Antibody variants against a DUF6883 domain

The target is a DUF6883 domain-containing protein from Planctomycetota, and the sequence shown may be just one domain of it. The site spans strands, helices and loops, and mixes charged side chains with hydrophobic ones.

Target sequence: MPIPDAERAVVDDAKVRDYLLNLGHPDGGSKAIWFHSLGYTRDDWHYLAADLLAIAMNCDGFDTETTRFGVKYKASGSVGRPNHYPGLVRTVWIVEDNDPPRLVTAYPDDKQ

The binder is an antibody Fv, starting from: VH: QITLKESGPTLVKPTQTLTLTCTVSGFSLTERIVHWIRQPPGKALEWLGVILYDGDTNYNAAFMSRLTITKDNSKNQVVLTMNNMDPVDTATYYCARLSSSERGLVYWGQGTLVTVSS VL: DIQMTQSPSSLSASVGDRVTITCKASQDIEFDLAWYQQKPGKAPKLLIYDAVMRHTGVPDRFSGSGYGTDFTFTISSLQPEDIATYFCQQMYTDTVTFGQGTKLEIK

Computed backbone of the complex, before any changes:
């Protein structure tokens, strides 16, 4: 069951290129190391962006946290480039106002 | 261009009711929430509350007994009413809105200083 | 009911210095933290959202880090135009709470 309105979901270029795949980011560097181990590179950031969007559209269920300011959706999916072992990633999406879902963050999902 | 502007009296006597209007442009109040925030001189920002899309409200508990927020979508106005004003309520009052792509208050009015004194 | 405790309340630094400001939440707020710059007589300006992301147009010297309860804002090389008060802000559940602010001055 996909995230509601998933076909309108947005992954900000800067979130992927300058945070998730940026080895030099003060907070995000360890995430970047992990995504690089799956075959993603900063120069080809659009592959990770597409794979994260695909989680929103193709996930088998999601967790919901409703607040007065919006709804958070949390969904996991497998990602990885060709010739790399895939990794399970947890994605967090938020719907605020009447905007489409947007990616807040993504990180390794330790769940088996 | 997205703009917000606060208007109303700048001087209020103790015990009186303050009414401030936030007039918005460049977006619809049916699609966006406007927050009211104040800042006493030299002090921290204090969130007052919001009126949601469906007309439900969410207020800071410290003010909820004397705070009312209403809106008129057709006039592009969000109205703050605060009863029983006291000199400690002297502050700059702001209305503000989130960005469509970022979870932060990007669009702020210029603010209006309201002084409460006899 | 989430309180944000910011430190230090004020600091002085020289141009080129690395400046660090911290913000502590009274409960887990995940990534729902923003940082603002406010100059005298002006409304706040958003610098950082989602704890770690720079707002569009914000210079690279500004950064945020943290998750959960402990958050850090850093200016890597202080510039003269960075004189301001800085605030953290949470919007985790149903309320908004600001830190008490950090006044930054240039020596």
């Amino acid at each position: 069951m996909p995230i509601p309105d998933a076909e309108r979901a947005v992954v900000d270029d800067a979130k992927v290129r300058d945070y998730l795949l940026n080895l030099g980011h003060p907070d995000g560097g360890s995430k970047a190391i992990w995504f690089h181990s799956l075959g993603y590179t900063r120069d080809d950031w659009h592959y990770l962006a597409a794979d994260l969007l695909a989680i929103a559209m193709n996930c088998d269920g999601f967790d919901t946290e409703t607040t007065r300011f919006g709804v958070k959706y949390k969904a996991s999916g497998s990602v990885g480039r060709p010739n790399h072992y895939p990794g399970l990633v947890r994605t967090v999406w938020i719907v605020e106002d009447n905007d489409p879902p947007r990616l807040v963050t993504a990180y390794p999902d330790d769940k088996q | 261009q997205i703009t917000l502007k606060e208007s109303g009296p700048t001087l209020v006597k103790p015990t009186q009711t303050l009414t401030l209007t936030c007039t918005v442009s460049g977006f619809s109040l049916t699609e966006r929430i406007v927050h009211w925030i104040r800042q006493p001189p030299g002090k921290a920002l204090e969130w007052l509350g919001v009126i949601l899309y469906d007309g439900d409200t969410n207020y800071n508990a410290a003010f909820m007994s004397r705070l009312t927020i209403t809106k008129d979508n057709s006039k592009n106005q969000v109205v703050l009413t605060m009863n029983n004003m006291d000199p400690v309520d002297t502050a700059t009052y702001y209305c503000a809105r989130l960005s469509s792509s970022e979870r932060g208050l990007v669009y702020w009015g210029q603010g209006t200083l309201v002084t409460v004194s006899s | 009911d989430i309180q944000m405790t910011q430190s230090p309340s004020s600091l002085s630094a020289s141009v080129g210095d690395r400046v660090t400001i911290t913000c502590k939440a009274s409960q887990d707020i995940e990534f729902d933290l923003a940082w603002y710059q406010q100059k005298p007589g002006k409304a706040p300006k958003l610098l950082i959202y989602d704890a770690v992301m720079r707002h569009t147009g914000v210079p690279d010297r500004f950064s945020g880090s943290g998750y959960g309860t402990d958050f850090t804002f850093t200016i890597s090389s202080l510039q003269p135009e960075d004189i301001a008060t800085y605030f953290c802000q949470q919007m985790y559940t149903d309320t908004v709470t600001f830190g008490q602010g950090t006044k930054l001055e240039i020596k």

Numbering is sequential along each chain. All structures and binding effects here are computed predictions, not measurements. Each variant is made from the best design so far and compared with it, and only improvements are carried forward.

The first variant is heavy-chain E102Y, in CDR-H3, where the glutamate only grazes target R102. The predicted direction for binding is downward. The model cannot place this variant with confidence, so there are no new contacts to read. Perhaps the acid offers a useful attraction to the arginine, or the ring does not fit.

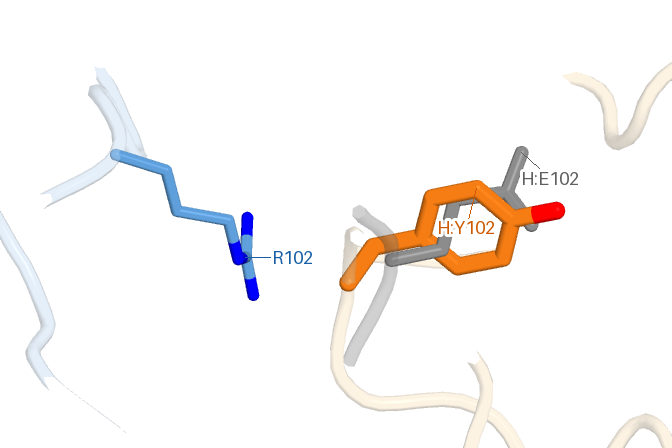
Heavy-chain E102Y near target R102, with the old side chain gray, the new one orange and target residues blue. In every panel, a dashed line is a polar contact in that particular model; a bond that most other predictions lack is treated as absent in the text.

Heavy-chain Y53R changes a CDR-H2 tyrosine that rests against target D97 and hydrogen bonds to its side chain and backbone. The binder ends up with better predicted binding, and the mutation is kept. Arginine still lies against target D97 and now hydrogen bonds to target N98. A positive charge plausibly suits this acidic loop, though the advantage may depend on the surrounding binder residues.

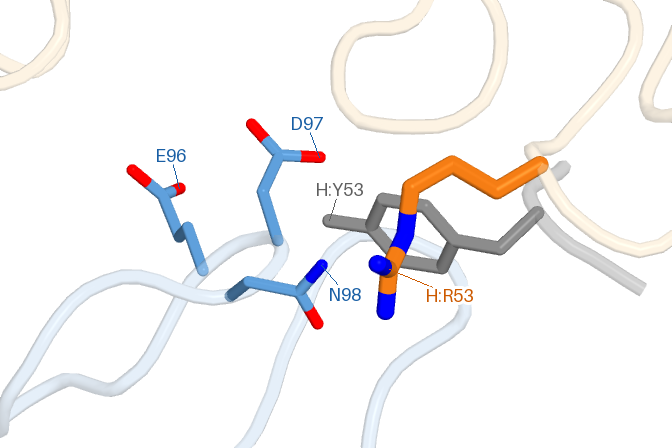
Heavy-chain Y53R beside target E96, D97 and N98.

Next comes heavy-chain E31Y + light-chain V52L. The CDR-H1 glutamate brushes target D97 and N98, while the CDR-L2 valine sits against target Y19, H25 and D27, its backbone hydrogen bonding to the histidine. The pair yields a far looser binder in the prediction. No reliable complex emerges. Leucine may crowd the valine's niche, but the two mutations cannot be judged separately.

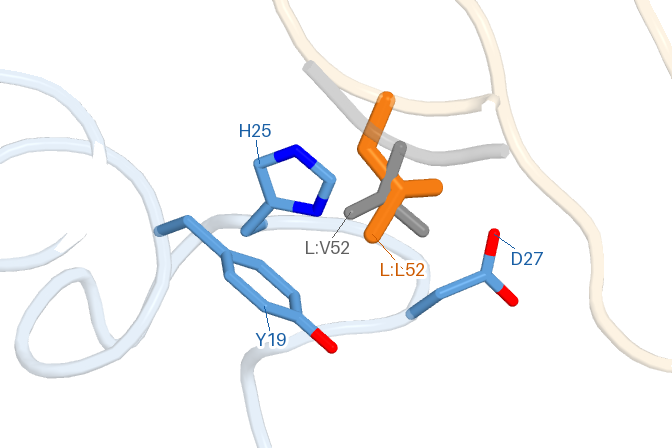
Light-chain V52L with target Y19, H25 and D27.

Light-chain Y49E + M53W alters a framework tyrosine in faint contact with target D12, K15 and R102, and a CDR-L2 methionine lying against target A14, K15 and Y19. Modelled binding moves sharply downward. The variant has no dependable placement. Tryptophan may be too bulky for this helical surface, or target D12 may repel the glutamate.

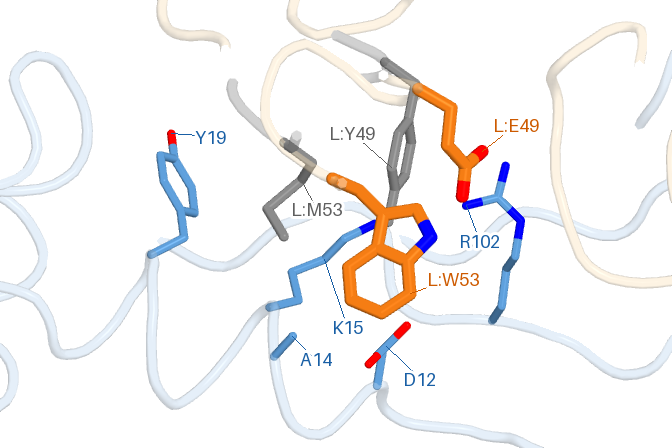
Light-chain Y49E + M53W with target D12, A14, K15, Y19 and R102.

Heavy-chain E31D shortens the acid at the edge of target D97 and N98. As for this mutation, the binder is expected to bind about as well as before, so it is not kept. Aspartate hydrogen bonds to target N98, while a hydrogen bond from light-chain Y92 to target E65 disappears. The gain and loss may cancel.

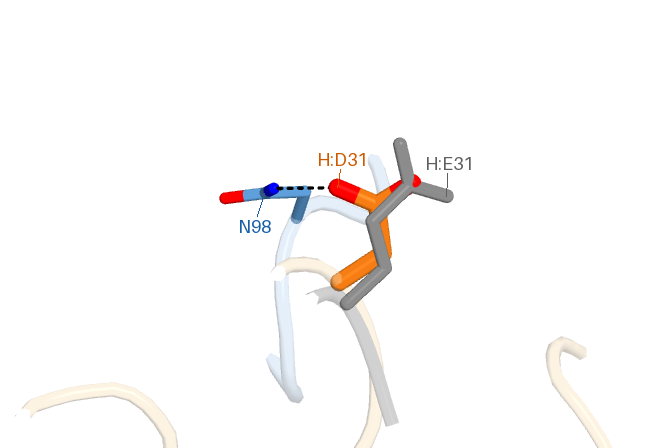
Heavy-chain E31D beside target N98.

Light-chain M53D replaces the methionine that lies against target A14, K15 and Y19. Applied to this binder, it yields much weaker predicted binding. No confident structure results. An acid near a lysine looks attractive on paper, but aspartate is short and costly to bury, and probably cannot replace methionine's nonpolar packing.

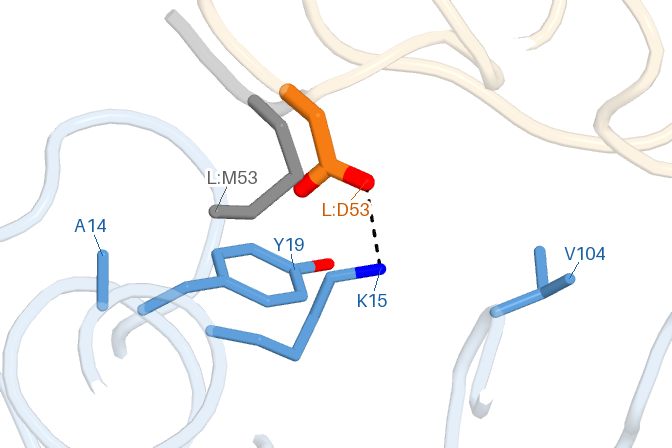
Light-chain M53D with target A14, K15, Y19 and V104.

Heavy-chain R103G removes a CDR-H3 side chain that contacts target I94 and E96 and forms a salt bridge with the latter. Predicted binding goes up, making this the best design so far. Glycine hardly reaches target E96 and R102, but heavy-chain L98 now settles against target E96. Losing the bulky arginine may let the loop sit more comfortably, which could be worth more than the salt bridge.

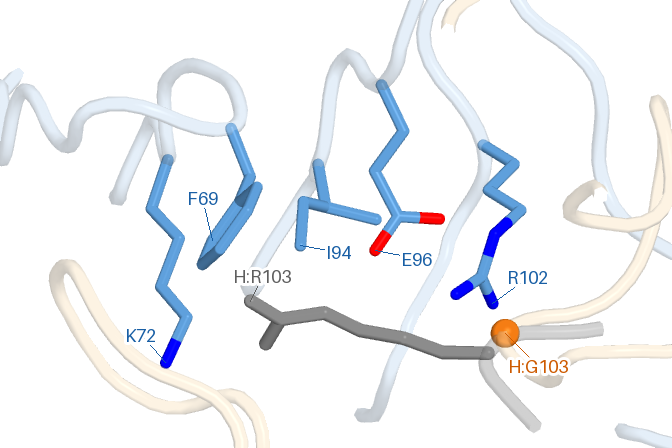
Heavy-chain R103G among target F69, K72, I94, E96 and R102.

Light-chain D94Y changes a CDR-L3 aspartate that leans on target R68 and hydrogen bonds to its backbone. The binder ends up far worse in modelled binding. Its position on the target is uncertain. A short polar group probably fits against this loop in a way that a large ring cannot.

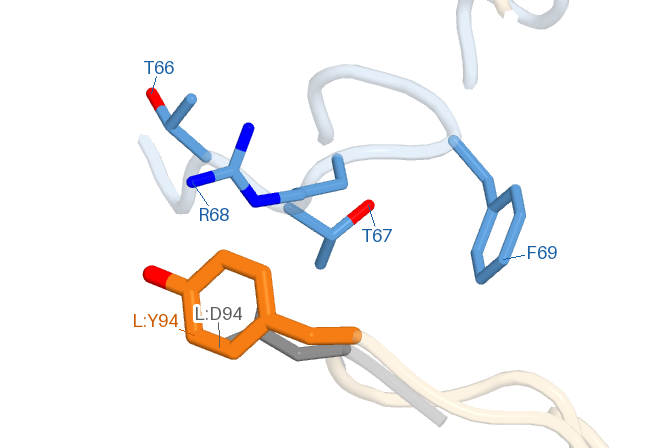
Light-chain D94Y beside target T66, T67, R68 and F69.

Heavy-chain R32K swaps a CDR-H1 arginine that touches target D97 and forms a salt bridge with target D99. It yields a binder predicted to be tighter, and is carried forward. Lysine makes salt bridges with both aspartates, and heavy-chain S100 gains a hydrogen bond to target D99. The charge is unchanged, so the benefit likely comes from how the compact amino group fits between the acids.

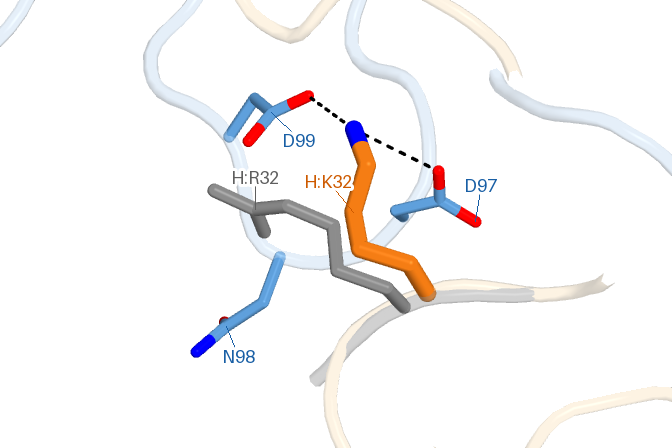
Heavy-chain R32K with target D97, N98 and D99.

Light-chain T93N sits in CDR-L3, where threonine only skims target T67 and F69. Computed binding shows no real shift, and threonine stays. Asparagine makes the same marginal contacts, suggesting that this side chain contributes little.

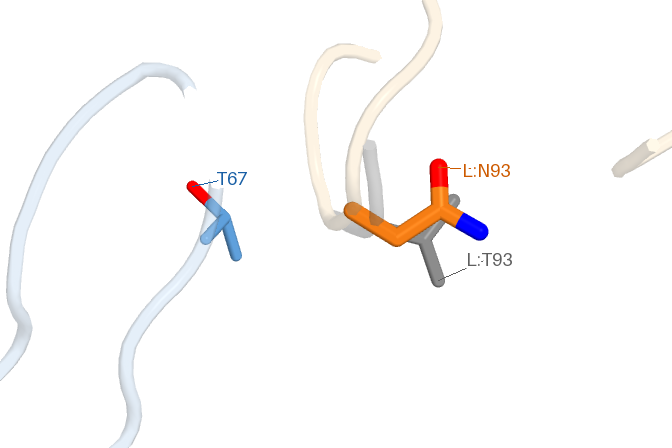
Light-chain T93N near target T67.

Light-chain D32Y replaces a CDR-L1 aspartate that forms a salt bridge with target K72. As for this variant, it is predicted to bind worse. Tyrosine lies against target K72, I94 and V104, and light-chain Y92 and T93 gain contacts with target K72 and T67, respectively. However, target K72 loses its salt bridges to both light-chain D32 and E30, and heavy-chain L52 leaves target R68. The added packing apparently does not repay the lost charge pairing.

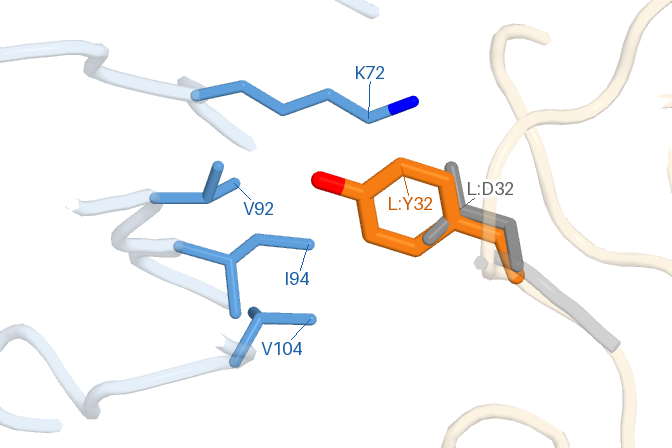
Light-chain D32Y with target K72, V92, I94 and V104.

Light-chain D32L puts leucine in place of the same partner of target K72. This yields a looser binder in the model. Leucine touches target I94 and light-chain Y92 gains a hydrogen bond to target E65, but the salt bridge is gone, as is the backbone hydrogen bond from light-chain V52 to target H25. Both replacements point to the value of the negative charge.

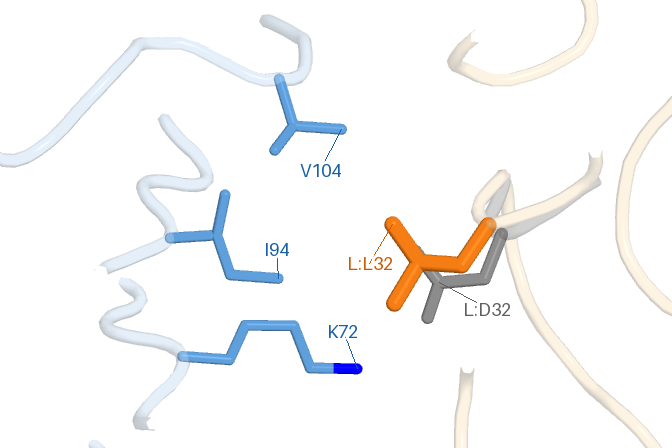
Light-chain D32L with target K72, I94 and V104.

Light-chain V52I adds one carbon to the valine that nestles against target Y19, H25 and D27 and hydrogen bonds to that histidine through its backbone. The predicted direction is steeply downward. Isoleucine retains only the contact with target Y19. Light-chain M53 and S65 come away from target Y19 and D27, respectively, and heavy-chain S100 loses its hydrogen bond to target D99. The niche seems too tight for anything larger than valine, which also fits the earlier variant containing leucine.

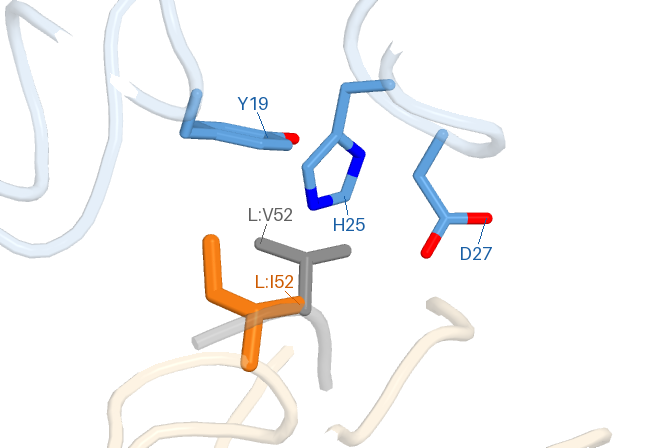
Light-chain V52I with target Y19, H25 and D27.

Heavy-chain I33M + light-chain F31Y changes a CDR-H1 isoleucine resting on target F69 and a CDR-L1 phenylalanine resting on target T105. The binder ends up with stronger predicted binding, and both mutations are kept. Methionine holds on to target F69 and also reaches target D97, to which its backbone hydrogen bonds. Tyrosine stays on target T105 and adds a hydrogen bond to target K31. Heavy-chain K32 loses its salt bridge with target D97, and heavy-chain L52 its contact with target R68. Each mutation extends an existing contact, and either or both could account for the gain.

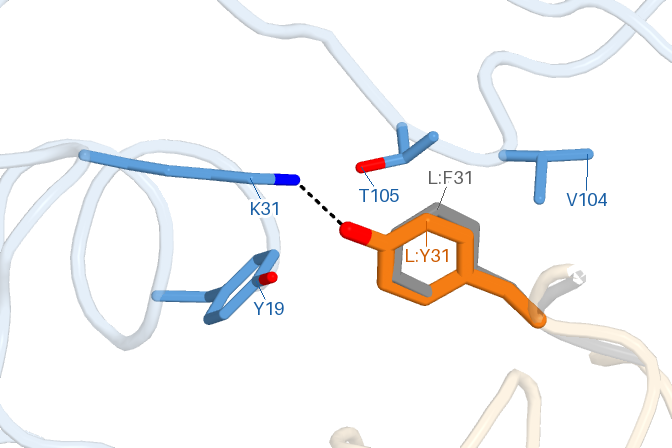
Light-chain F31Y with target Y19, K31, V104 and T105.

Light-chain D32W + D94I replaces two aspartates, the first paired with target K72 and the second bonded to the backbone of target R68. Together they yield a binder expected to be far looser. No trustworthy complex is obtained. Neither new side chain can reproduce the old polar interaction, a likely cause given the single mutations at these positions.

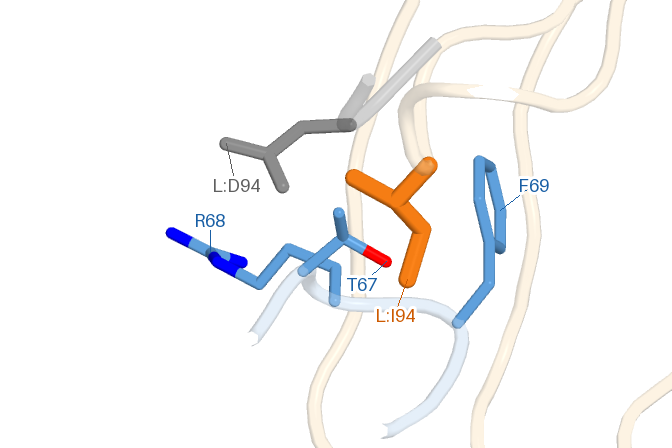
Light-chain D94I near target T67, R68 and F69, with the variant laid onto the earlier design's pose.

Heavy-chain R53Y restores the starting tyrosine where arginine now lies against target D97 and N98. Predicted binding stays about level, so arginine remains. Tyrosine touches the same two residues. Elsewhere, light-chain T93 gains a hydrogen bond to the backbone of target R68 as light-chain D94 loses one. Arginine's earlier advantage seems to depend on context, since its hydrogen bond to target N98 is already absent from the best design so far.

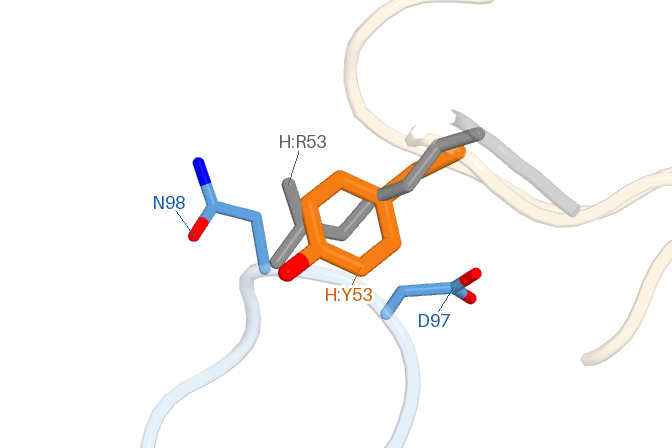
Heavy-chain R53Y beside target D97 and N98.

Heavy-chain D56M + light-chain T93S changes a CDR-H2 aspartate that by now scarcely meets target R68, and the threonine at the fringe of target T67 and F69. As for this pair, modelled binding is about as before, and it is not kept. Methionine finds no stable contact, and serine stays peripheral. The backbone of light-chain G66 gains a hydrogen bond to target D27, while light-chain S63 leaves target P26. Neither mutated side chain appears to carry much load.

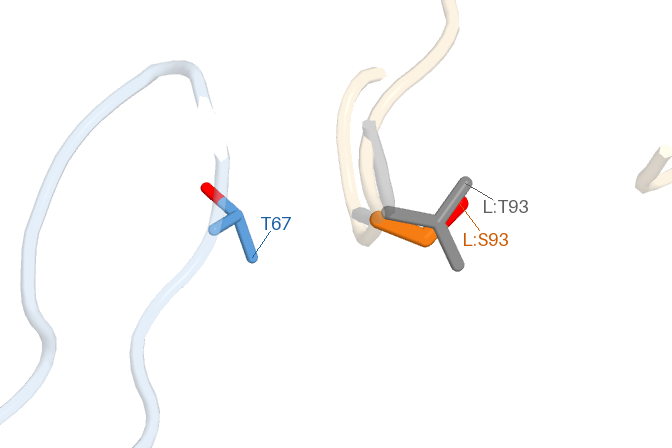
Light-chain T93S near target T67.

Heavy-chain L98T + G103D alters two CDR-H3 residues that at this stage only lightly touch target E96 and R102, respectively. Applied to this binder, they yield weaker predicted binding. Threonine grazes target E96 and D97, while the new aspartate sits close to target E96. Light-chain Y92 and T93 gain contacts, but heavy-chain V50 leaves target F69 and heavy-chain T57 loses its backbone hydrogen bond to target R68. Repulsion between the acids is a plausible cause, though the threonine may also contribute.

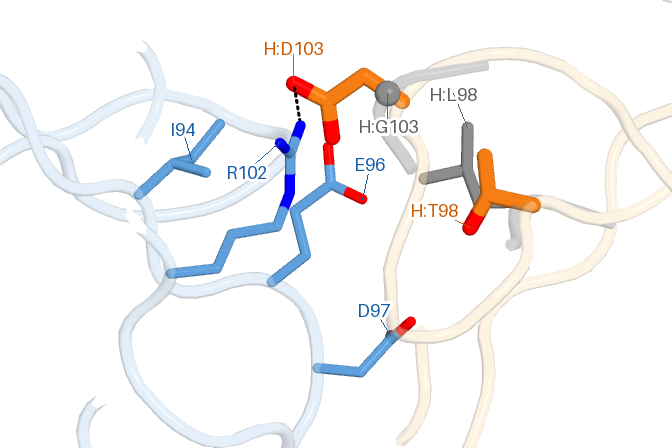
Heavy-chain L98T + G103D with target I94, E96, D97 and R102.

The best design overall carries heavy-chain R32K + I33M + Y53R + R103G and light-chain F31Y. It is predicted to bind far better than the start, and its interface is modelled with confidence.

Final sequence: VH: QITLKESGPTLVKPTQTLTLTCTVSGFSLTEKMVHWIRQPPGKALEWLGVILRDGDTNYNAAFMSRLTITKDNSKNQVVLTMNNMDPVDTATYYCARLSSSEGGLVYWGQGTLVTVSS VL: DIQMTQSPSSLSASVGDRVTITCKASQDIEYDLAWYQQKPGKAPKLLIYDAVMRHTGVPDRFSGSGYGTDFTFTISSLQPEDIATYFCQQMYTDTVTFGQGTKLEIK

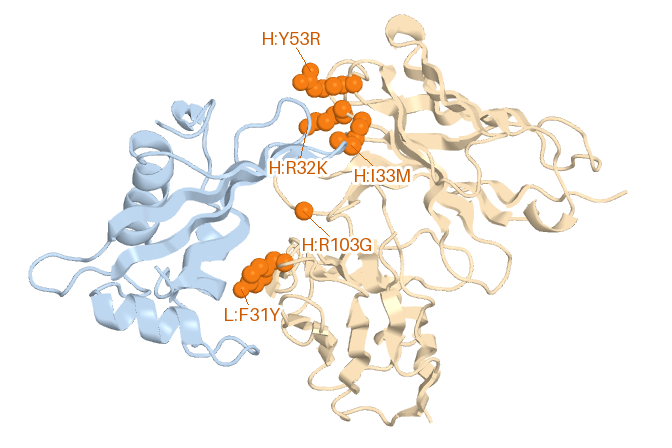
The whole final complex, with the target pale blue, the binder pale orange and side chains that differ from the start as orange spheres.

The predictions favor a binder that matches this target's charges patch by patch. The acidic loop from target E96 to D99 suits lysine over arginine at heavy-chain 32, while heavy-chain 53 takes arginine or tyrosine in the final setting. Glycine is favored over arginine at heavy-chain 103, and an acid there is suspect. The target's basic residues pair with light-chain acids: D32 and E30 meet target K72, and light-chain D50 meets target K15 and R102. Of these acids only light-chain D32 is varied, and hydrophobic replacements fare worse.

The favored design also surrounds target F69 with heavy-chain M33, H35, W47 and V50 and light-chain M91 and V96, a largely nonpolar cradle, and sets light-chain Y31 against target T105 and K31. It keeps a small valine at light-chain 52, a flexible, nonpolar methionine at light-chain 53, and a short hydrogen-bonding aspartate at light-chain 94. Light-chain 93 and heavy-chain 56 appear more forgiving. Above all, the predictions advise against extra bulk at light-chain 52, an acid at light-chain 53, and trading the polar contacts of light-chain 32 or 94 for large hydrophobic side chains.